The target was a haemolysin-type calcium binding-related domain-containing protein from Photorhabdus; the chain used here may be only one domain of it. The binder was an 88-residue helical miniprotein. Every structure and every outcome below came from a structure prediction model, with no laboratory assay behind them, so whether any of these designs really binds is unknown.

Target sequence: MAKLSVINNIINETEDSIHIVQGEENDKLHTLKRNSELKVSVRIPWIGNQDEGHKAIRITISSYDNTIWLFQDYHRPANQDQIKYYEGEEFNYQNAINVPGRSKGGGDKTLYFKEEKGKTVFRFL

Starting design: DSDDVIAFLRLQIRRLRRRFRRLPIDDDEASRRYRRRALRLLRRMERTLDNGGMSPAEAQAFATALSRFDYAASRLRRRYRRRRRRRQ

In silico complex, binder last:
């Protein structure tokens, strides 16, 4: 059984607004203005195949025309429960990669956005 | 704030309209009918945003509707890919 992972805090240290849609929670929308912090309780959905992309947390950074699809990989690698993302127009399970930082499944997570070399990057603290 | 949310929703509508227009579904009348209906609704939503002002509840309703359109576009593309494979 995969471990429960919850984002309980989001820190936005960028000049962009951040928009988060919880696919598994009836598309609940969270908005963070630039240079702000938001306490939340966002369960990271378990996804194990391409057909489950509607469950993903979808993150939009206001200055970018891409979507970040965030999820906890249930089947790959087996029994490791890695939290992954894909950046693109459509969800892509096969090509998703580990979220930088504390991406192993389980426990409370802080999602951190910062500007690095002119680009907005993110990681788990 | 409200302006940030409206800008976000407007961007999502534009992305979805572009995505629906580019779907390779000319070979399927039912899919074309769905696309026409979807584009009309997306345009109506865009006009509503142009009026300005939006409560959190209205913004949530828009986000939900747009997510459902996004899923629908993906489903239509999968149907096209399945039809194409059967012909090959």
């Amino acid at each position: 059984m995969a471990k429960l992972s919850v984002i309980n805090n989001i820190i936005n240290e960028t000049e962009d607004s951040i928009h988060i849609v919880q696919g598994e929670e009836n598309d609940k929308l969270h908005t963070l203005k630039r240079n702000s912090e938001l306490k939340v309780s966002v369960r990271i959905p378990w996804i194990g195949n391409q057909d489950e992309g509607h469950k993903a947390i979808r993150i939009t950074i206001s200055s970018y025309d891409n979507t970040i699809w965030l999820f906890q990989d249930y089947h790959r690698p087996a029994n490791q429960d890695q939290i992954k993302y894909y950046e693109g127009e459509e969800f892509n399970y096969q090509n998703a990669i580990n979220v930088p930082g504390r991406s192993k499944g389980g426990g409370d997570k802080t999602l951190y956005f910062k500007e690095e070399k002119g680009k907005t990057v993110f990681r788990f603290l | 704030d409200s302006d940030d949310v409206i800008a976000f929703l407007r961007l999502q509508i534009r992305r979805l309209r572009r995505r629906f227009r580019r779907l390779p579904i000319d070979d399927d009348e039912a899919s074309r009918r769905y696309r026409r209906r979807a584009l009309r609704l997306l345009r109506r939503m865009e006009r509503t945003l142009d009026n300005g002002g939006m409560s959190p509840a209205e913004a949530q309703a828009f986000a939900t509707a747009l997510s459902r359109f996004d899923y629908a576009a993906s489903r239509l593309r999968r149907r096209y890919r399945r039809r194409r494979r059967r012909r090959q």

The starting design laid helices 1 and 3 against the target. On helix 1, binder Phe8 packed against target His19, Leu29 and Thr60, with Asp4 and Val5 beside it against target Ser17 and Thr31. Further along came arginines: Arg15 and Arg18 formed salt bridges with target Asp65, and Arg19 formed one with target Glu90. On helix 3, Gln60 and Thr64 hydrogen-bonded to the backbone of a target stretch, Asn26 to Leu29. Ser67 hydrogen-bonded to target Asp27 and Arg58, Tyr71 packed on target His54, and Arg77 paired with target Glu90. The site therefore offered a small nonpolar patch, exposed backbone and plenty of negative charge. This design was the first baseline.

## Candidate 1: F8W

The mutation F8W exchanged one large aromatic side chain for another in the middle of helix 1's contact face. Predicted binding was unchanged, and the baseline stayed as it was. Phe8 had packed on target His19, Leu29 and Thr60. Trp8 kept His19 and Leu29, added Val21, and made a hydrogen bond to Thr60. Elsewhere, binder Thr64 lost its hydrogen bond to the backbone of target Asn26. Both side chains are large and aromatic, which probably explains why either was accepted here.

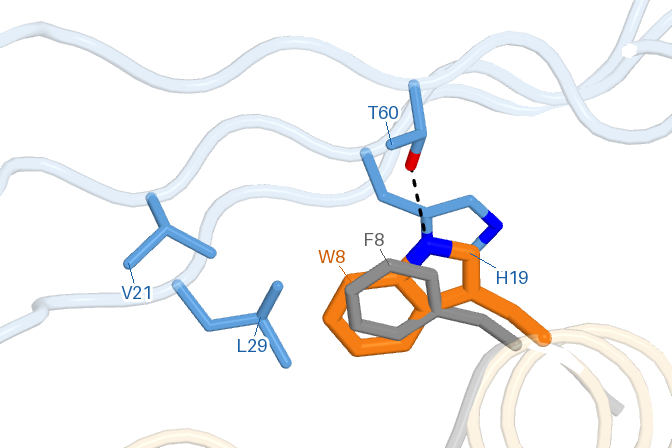
F8W in close-up, with the old side chain in gray, the new one in orange and target residues His19, Val21, Leu29 and Thr60 in blue. Here and below, any dashes link polar atoms that lie close in one sampled model; the text counts only contacts that most of the models share.

## Candidate 2: R15K and T64Y

This candidate paired R15K on helix 1 with T64Y on helix 3. It was a poorer predicted binder, so the baseline was kept. Arg15 had formed a salt bridge with target Asp65 and a hydrogen bond to Thr67. Lys15 kept the bond to Thr67 but met Asp65 only through a hydrogen bond to its backbone. Tyr64 packed on target Asn26, where Thr64 had hydrogen-bonded to that residue's backbone. Binder Arg18 gained a salt bridge with target Glu89, which evidently did not compensate. Losing the charge pairing at Asp65 may have contributed, but the two mutations cannot be separated.

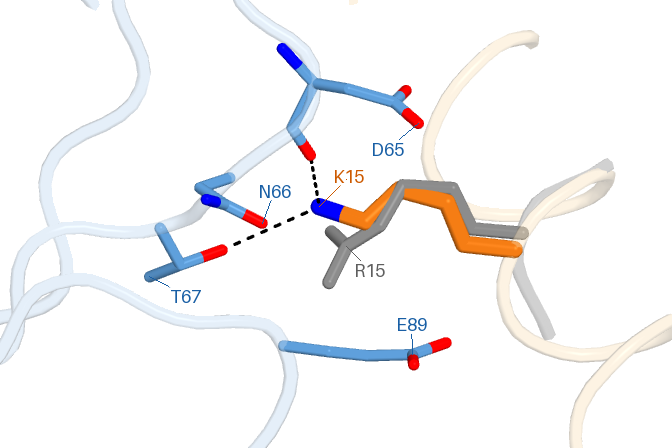
R15K in close-up, with target residues Asp65, Asn66, Thr67 and Glu89.

## Candidate 3: V5T and Y71H

Here V5T, near the start of helix 1, came together with Y71H on helix 3. The pair outperformed the baseline in silico and became the new baseline. Val5 had packed on target Thr31, whereas Thr5 hydrogen-bonded to it. His71 packed on target His54 just as Tyr71 had. Binder Ser67 lost its hydrogen bond to target Asp27. A polar side chain facing a polar threonine is a plausible reason for the gain, although the share owed to each mutation is unknown.

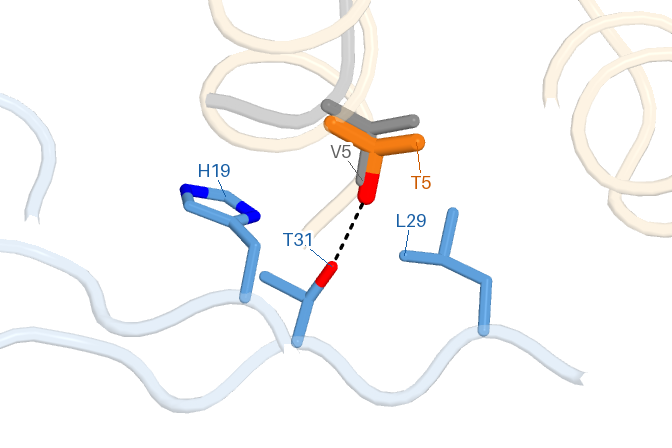
V5T in close-up, with target residues His19, Leu29 and Thr31.

## Candidate 4: R15N and Q60F

R15N shortened a helix 1 side chain and removed its charge; Q60F put a nonpolar ring in place of a polar side chain on helix 3. Predicted affinity was much lower, and the baseline did not change. Arg15 had packed on target Asp65, paired with its charge and hydrogen-bonded to Thr67. Gln60 had hydrogen-bonded to the backbone of target Asp27 and Leu29 while packing on Lys28. The model could not place this variant reliably, so there were no new contacts to compare. Neither replacement could repeat the polar contacts it displaced, a likely but unproven reason for the drop.

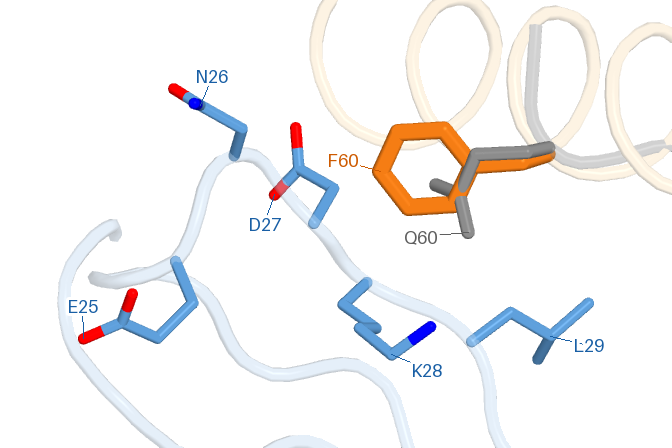
Q60F laid onto the earlier design's pose, with target residues Glu25, Asn26, Asp27, Lys28 and Leu29.

## Candidate 5: D4E, F8L and R19M

Three helix 1 mutations arrived together: D4E, F8L and R19M. The combination was predicted to weaken binding greatly, and the baseline was retained. Glu4 still packed on target Ser17, as Asp4 had. Leu8 lost Leu29 but touched Ser17, Ile18, His19, Thr60 and Ser62. Met19 kept some packing on Glu90 but not the salt bridge Arg19 had made, and it lost the contact with Glu89. Nearby, Gln12 gained hydrogen bonds to target Thr60 and Thr67 and Arg15 packed on Glu89, while Arg18 lost its salt bridge with Asp65. Uncharged methionine cannot pair with glutamate, which may be part of the story, but the blame cannot be divided among the three.

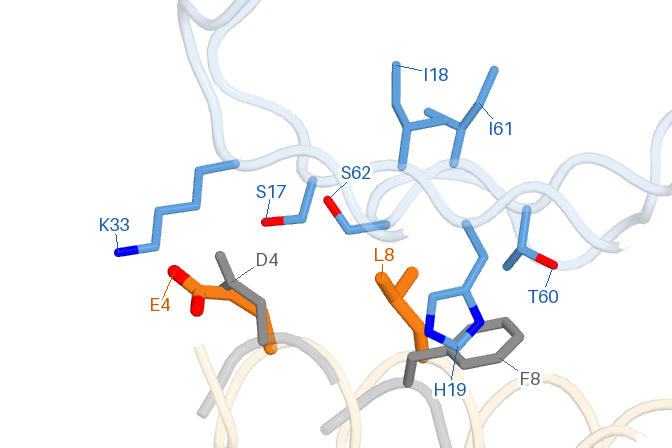
F8L and D4E in close-up, with target residues Ser17, Ile18, His19, Lys33, Thr60, Ile61 and Ser62.

## Candidate 6: Q60L and S74L

Both mutations, Q60L and S74L, placed leucine on helix 3. In silico the candidate underperformed by a wide margin, leaving the baseline in place. Gln60 had hydrogen-bonded to the backbone of target Asp27 and Leu29 and packed on Lys28; Ser74 had only grazed Glu90. No trustworthy placement emerged for the new side chains. Leucine cannot hydrogen-bond through its side chain, so the loss at position 60 is a reasonable suspect, though S74L was not tested apart from it.

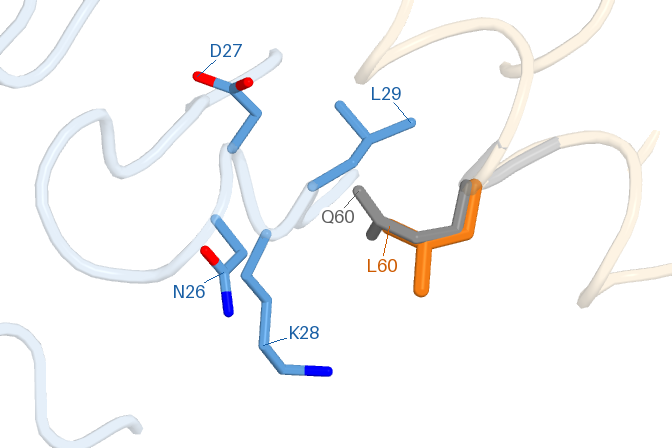
Q60L laid onto the earlier design's pose, with target residues Asn26, Asp27, Lys28 and Leu29.

## Candidate 7: F8H

F8H, made alone, put a smaller, more polar ring at the center of the helix 1 contact. Predicted binding was sharply reduced, and the baseline stood. Phe8 had packed on target His19, Leu29 and Thr60; with His8 the model gave no dependable arrangement. Because this was a single mutation, the fall belongs to position 8. Histidine is aromatic too, so the likelier problem was its smaller size and greater polarity.

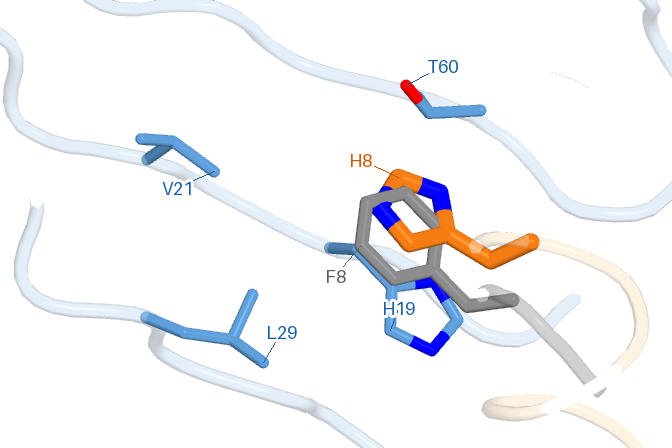
F8H in close-up, with target residues His19, Val21, Leu29 and Thr60.

## Candidate 8: D1H, F8L and S67H

This set joined D1H in the N-terminal loop, F8L on helix 1 and S67H on helix 3. It was a far poorer predicted binder, and the baseline was unaltered. Asp1 had made only slight contact with target Thr31 and Lys33. Phe8 had held its usual packing, and Ser67 had packed on Asp27 and hydrogen-bonded to Arg58. The variant's pose was too uncertain to read. Leucine's smaller, non-aromatic side chain may have filled the site less well, but the other two mutations could also have mattered.

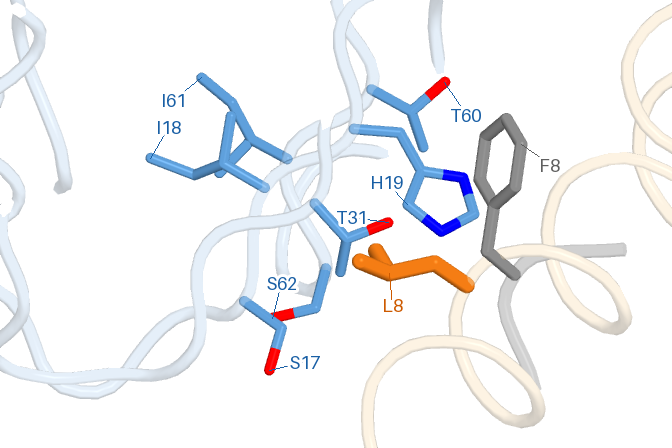
F8L in close-up, with target residues Ser17, Ile18, His19, Thr31, Thr60, Ile61 and Ser62.

## Candidate 9: D4A

D4A trimmed a charged side chain near the start of helix 1 to a methyl group. Predicted affinity was lower, and the baseline was kept. Asp4 had packed on target Ser17; Ala4 made only light contact with Ser17, His19 and Thr31. On helix 3, Arg81 gained a salt bridge with target Glu90 as Arg78 lost one with Asp51. The smaller side chain's reduced contact may account for the result on this background.

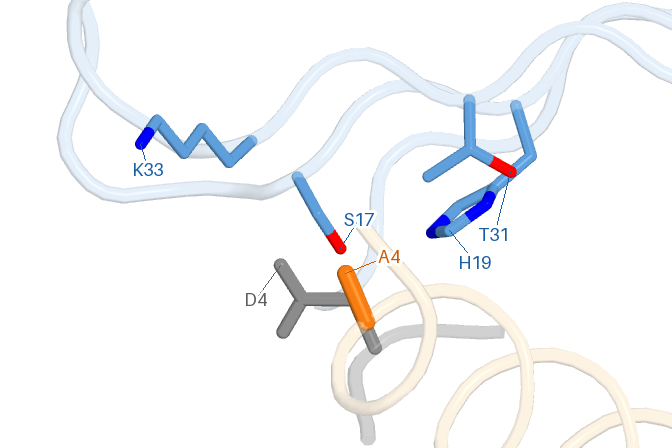
D4A in close-up, with target residues Ser17, His19, Thr31 and Lys33.

## Candidate 10: R18K

R18K kept the positive charge on helix 1 but changed the group carrying it. Predicted binding was about the same, so the baseline remained. Arg18 had formed a salt bridge with target Asp65, while Lys18 held no lasting contact with the target. Binder Arg78 also lost its salt bridge with Asp51. Two lost salt bridges would suggest a decline, so the contacts do not explain this result.

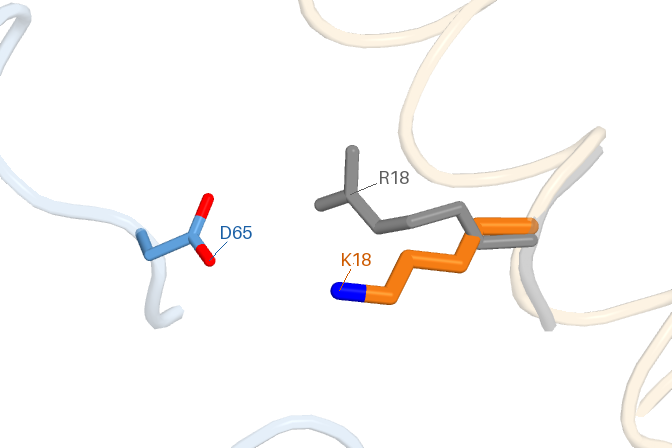
R18K in close-up, with target residue Asp65.

## Candidate 11: L11F

L11F introduced an aromatic ring on helix 1, one turn after Phe8. This candidate was a better predicted binder and became the new baseline. Leu11 had brushed target Ser62, Tyr64 and Asp65; Phe11 packed on Thr60, Asp65 and Asn66. Gln12 gained hydrogen bonds to Thr60 and Thr67, and Thr5 switched its hydrogen bond from Thr31 to His19. Against this, Arg18 lost its salt bridge with Asp65 and Arg19 its packing on Glu89. The larger ring probably helped by covering more of the target's surface, and as the only mutation it earned the credit.

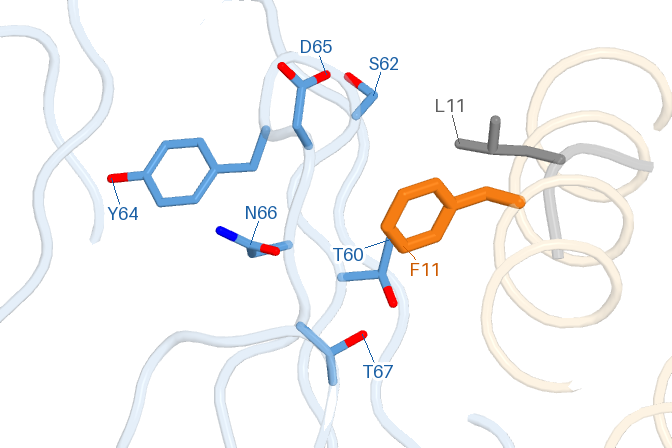
L11F in close-up, with target residues Thr60, Ser62, Tyr64, Asp65, Asn66 and Thr67.

## Candidate 12: R15Q

R15Q removed the charge from position 15 while keeping a polar side chain. It was predicted to weaken binding severely, and the baseline held. In this baseline, Arg15 packed on target Trp69 and Glu89 and hydrogen-bonded to the backbone of Glu89. The model found no convincing pose with Gln15. Glutamine is shorter and uncharged, so it was probably a weak substitute beside an acidic residue.

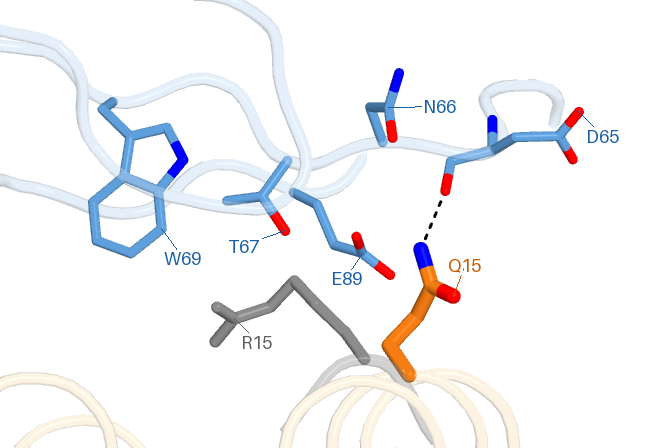
R15Q in close-up, with target residues Asp65, Asn66, Thr67, Trp69 and Glu89.

## Candidate 13: D4A, D26R and S67G

D4A returned, now accompanied by D26R in a loop and S67G on helix 3. The trio was predicted to strengthen binding, and it became the new baseline. Ala4 only skimmed target Ser17 and His19, where Asp4 had packed on Ser17. Residue 26 had no stable target contact before or after. Gly67 lost the hydrogen bonds Ser67 had made to Asp27 and Arg58, keeping just a light touch on both. The one gain was Thr64's hydrogen bond to the backbone of Asn26. These contacts do not account for the improvement, and no single mutation can claim it.

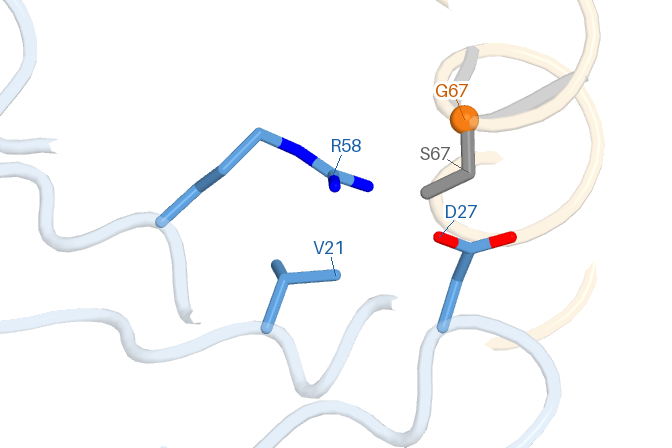
S67G in close-up, with target residues Val21, Asp27 and Arg58.

## Candidate 14: R15Q and D70S

R15Q was tried again, this time beside D70S on helix 3. Predicted binding was reduced, and the baseline was not replaced. Gln15 hydrogen-bonded to target Thr67 and packed on Glu89, giving up Trp69 and the bond to Glu89's backbone. Ser70 merely grazed Trp69, whereas Asp70 had formed a salt bridge with Arg58. Arg19 gained packing on Glu89, but Arg18 lost its own, Gln12 lost Thr67 and Arg81 lost its salt bridge with Asp51. Both mutations removed a charge, a plausible cause, with the shares unresolved.

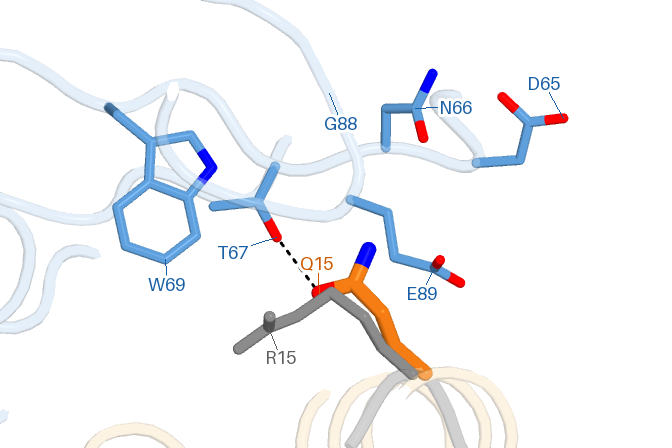
R15Q in close-up, with target residues Asp65, Asn66, Thr67, Trp69, Gly88 and Glu89.

## Candidate 15: G53V and D70S

D70S appeared again, joined by G53V in a loop that made no stable target contact. The candidate underperformed badly in silico, and the baseline stayed. Asp70 had paired with target Arg58, a bond that uncharged serine cannot form. No reliable pose was available for either new side chain. Valine is bulkier than glycine and may have disturbed the loop, but the contacts cannot show which mutation did the damage.

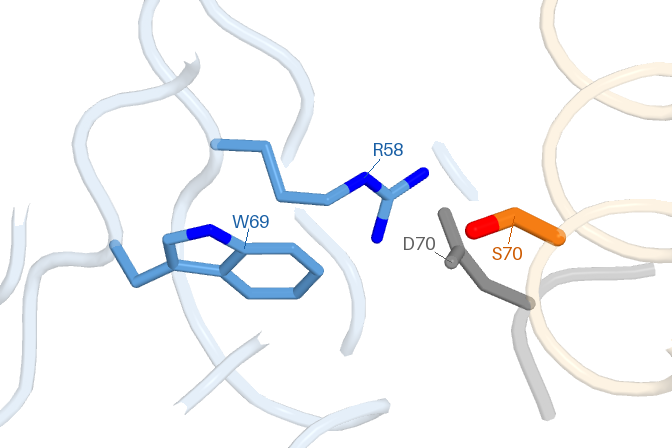
D70S in close-up, with target residues Arg58 and Trp69.

## Candidate 16: R15Q

This was R15Q by itself on the current baseline. Predicted affinity was far lower, so the baseline was unchanged. Gln15 hydrogen-bonded to target Thr67 and packed on Glu89, but lost Trp69 and the bond to Glu89's backbone. Gln12 lost its hydrogen bond to Thr67, and Arg18 its packing on Glu89. The shorter, neutral side chain again seemed a poor stand-in for arginine.

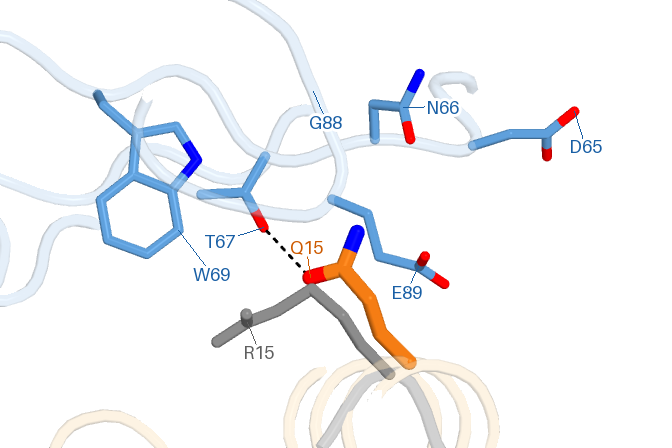
R15Q on the later baseline, with target residues Asp65, Asn66, Thr67, Trp69, Gly88 and Glu89.

## Candidate 17: R15Q and E29P

R15Q was combined with E29P on helix 2, away from the target. The result was a much poorer predicted binder, and the baseline was kept. Gln15 packed only on target Glu89, and residue 29 had no lasting target contact in either form. Arg19 gained packing on Glu89, while Arg18 lost its own and Asp70 lost its salt bridge with Arg58. R15Q alone had already caused a large drop, so the effect of the proline cannot be read from this pair.

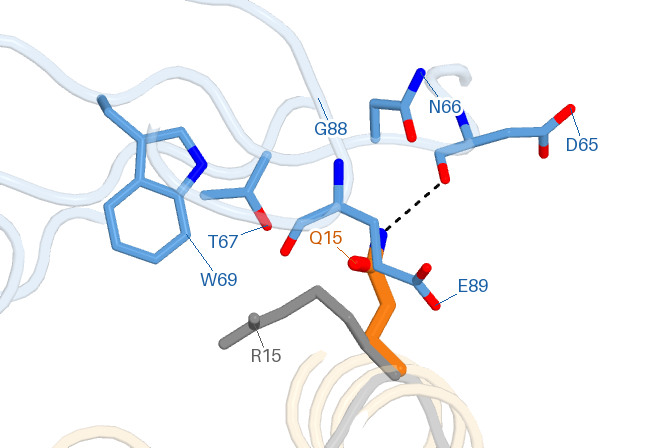
R15Q from the pairing with E29P, with target residues Asp65, Asn66, Thr67, Trp69, Gly88 and Glu89.

## The overall best design

The best design was the one that added D4A, D26R and S67G to the earlier V5T, Y71H and L11F. It was a far better predicted binder than the starting design, with a confidently modelled interface.

Final design: DSDATIAFLRFQIRRLRRRFRRLPIRDDEASRRYRRRALRLLRRMERTLDNGGMSPAEAQAFATALGRFDHAASRLRRRYRRRRRRRQ

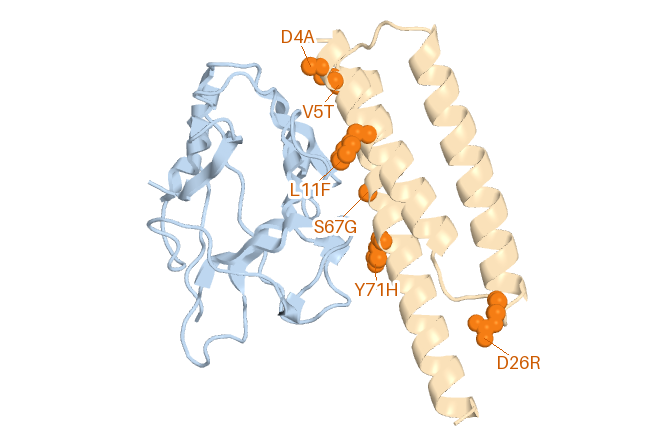
The whole final complex, with the target in pale blue, the binder in pale orange and the side chains that differ from the start shown as orange spheres.

## What this target wants from a binder

The predictions favored a large aromatic side chain at position 8, against target His19 and Leu29. Phe and Trp performed alike, His alone was far worse, and Leu appeared only in losing combinations. They also favored Phe over Leu at position 11, where it packed on Thr60, Asp65 and Asn66.

Position 15 favored arginine. Gln alone caused a large loss on two backgrounds, and Lys and Asn appeared only in losing pairs. The target's acidic residues, Asp51, Asp65, Glu89 and Glu90, suited the binder's arginines in general, although Lys did as well as Arg at position 18.

On helix 3, the predictions favored keeping Gln60, whose side chain bonded to the target's backbone. Phe and Leu there both came with large losses, each alongside another mutation. Asp70 paired with target Arg58 and seems worth keeping, but its value was never isolated.

Other lessons are looser. Thr5 and His71 arrived together in one improvement, and Ala4, Arg26 and Gly67 in another. D4A alone had lowered predicted affinity on an earlier background, so it is best judged in context. Above all, the predictions advise against shrinking or polarizing position 8, and against removing the charge at position 15.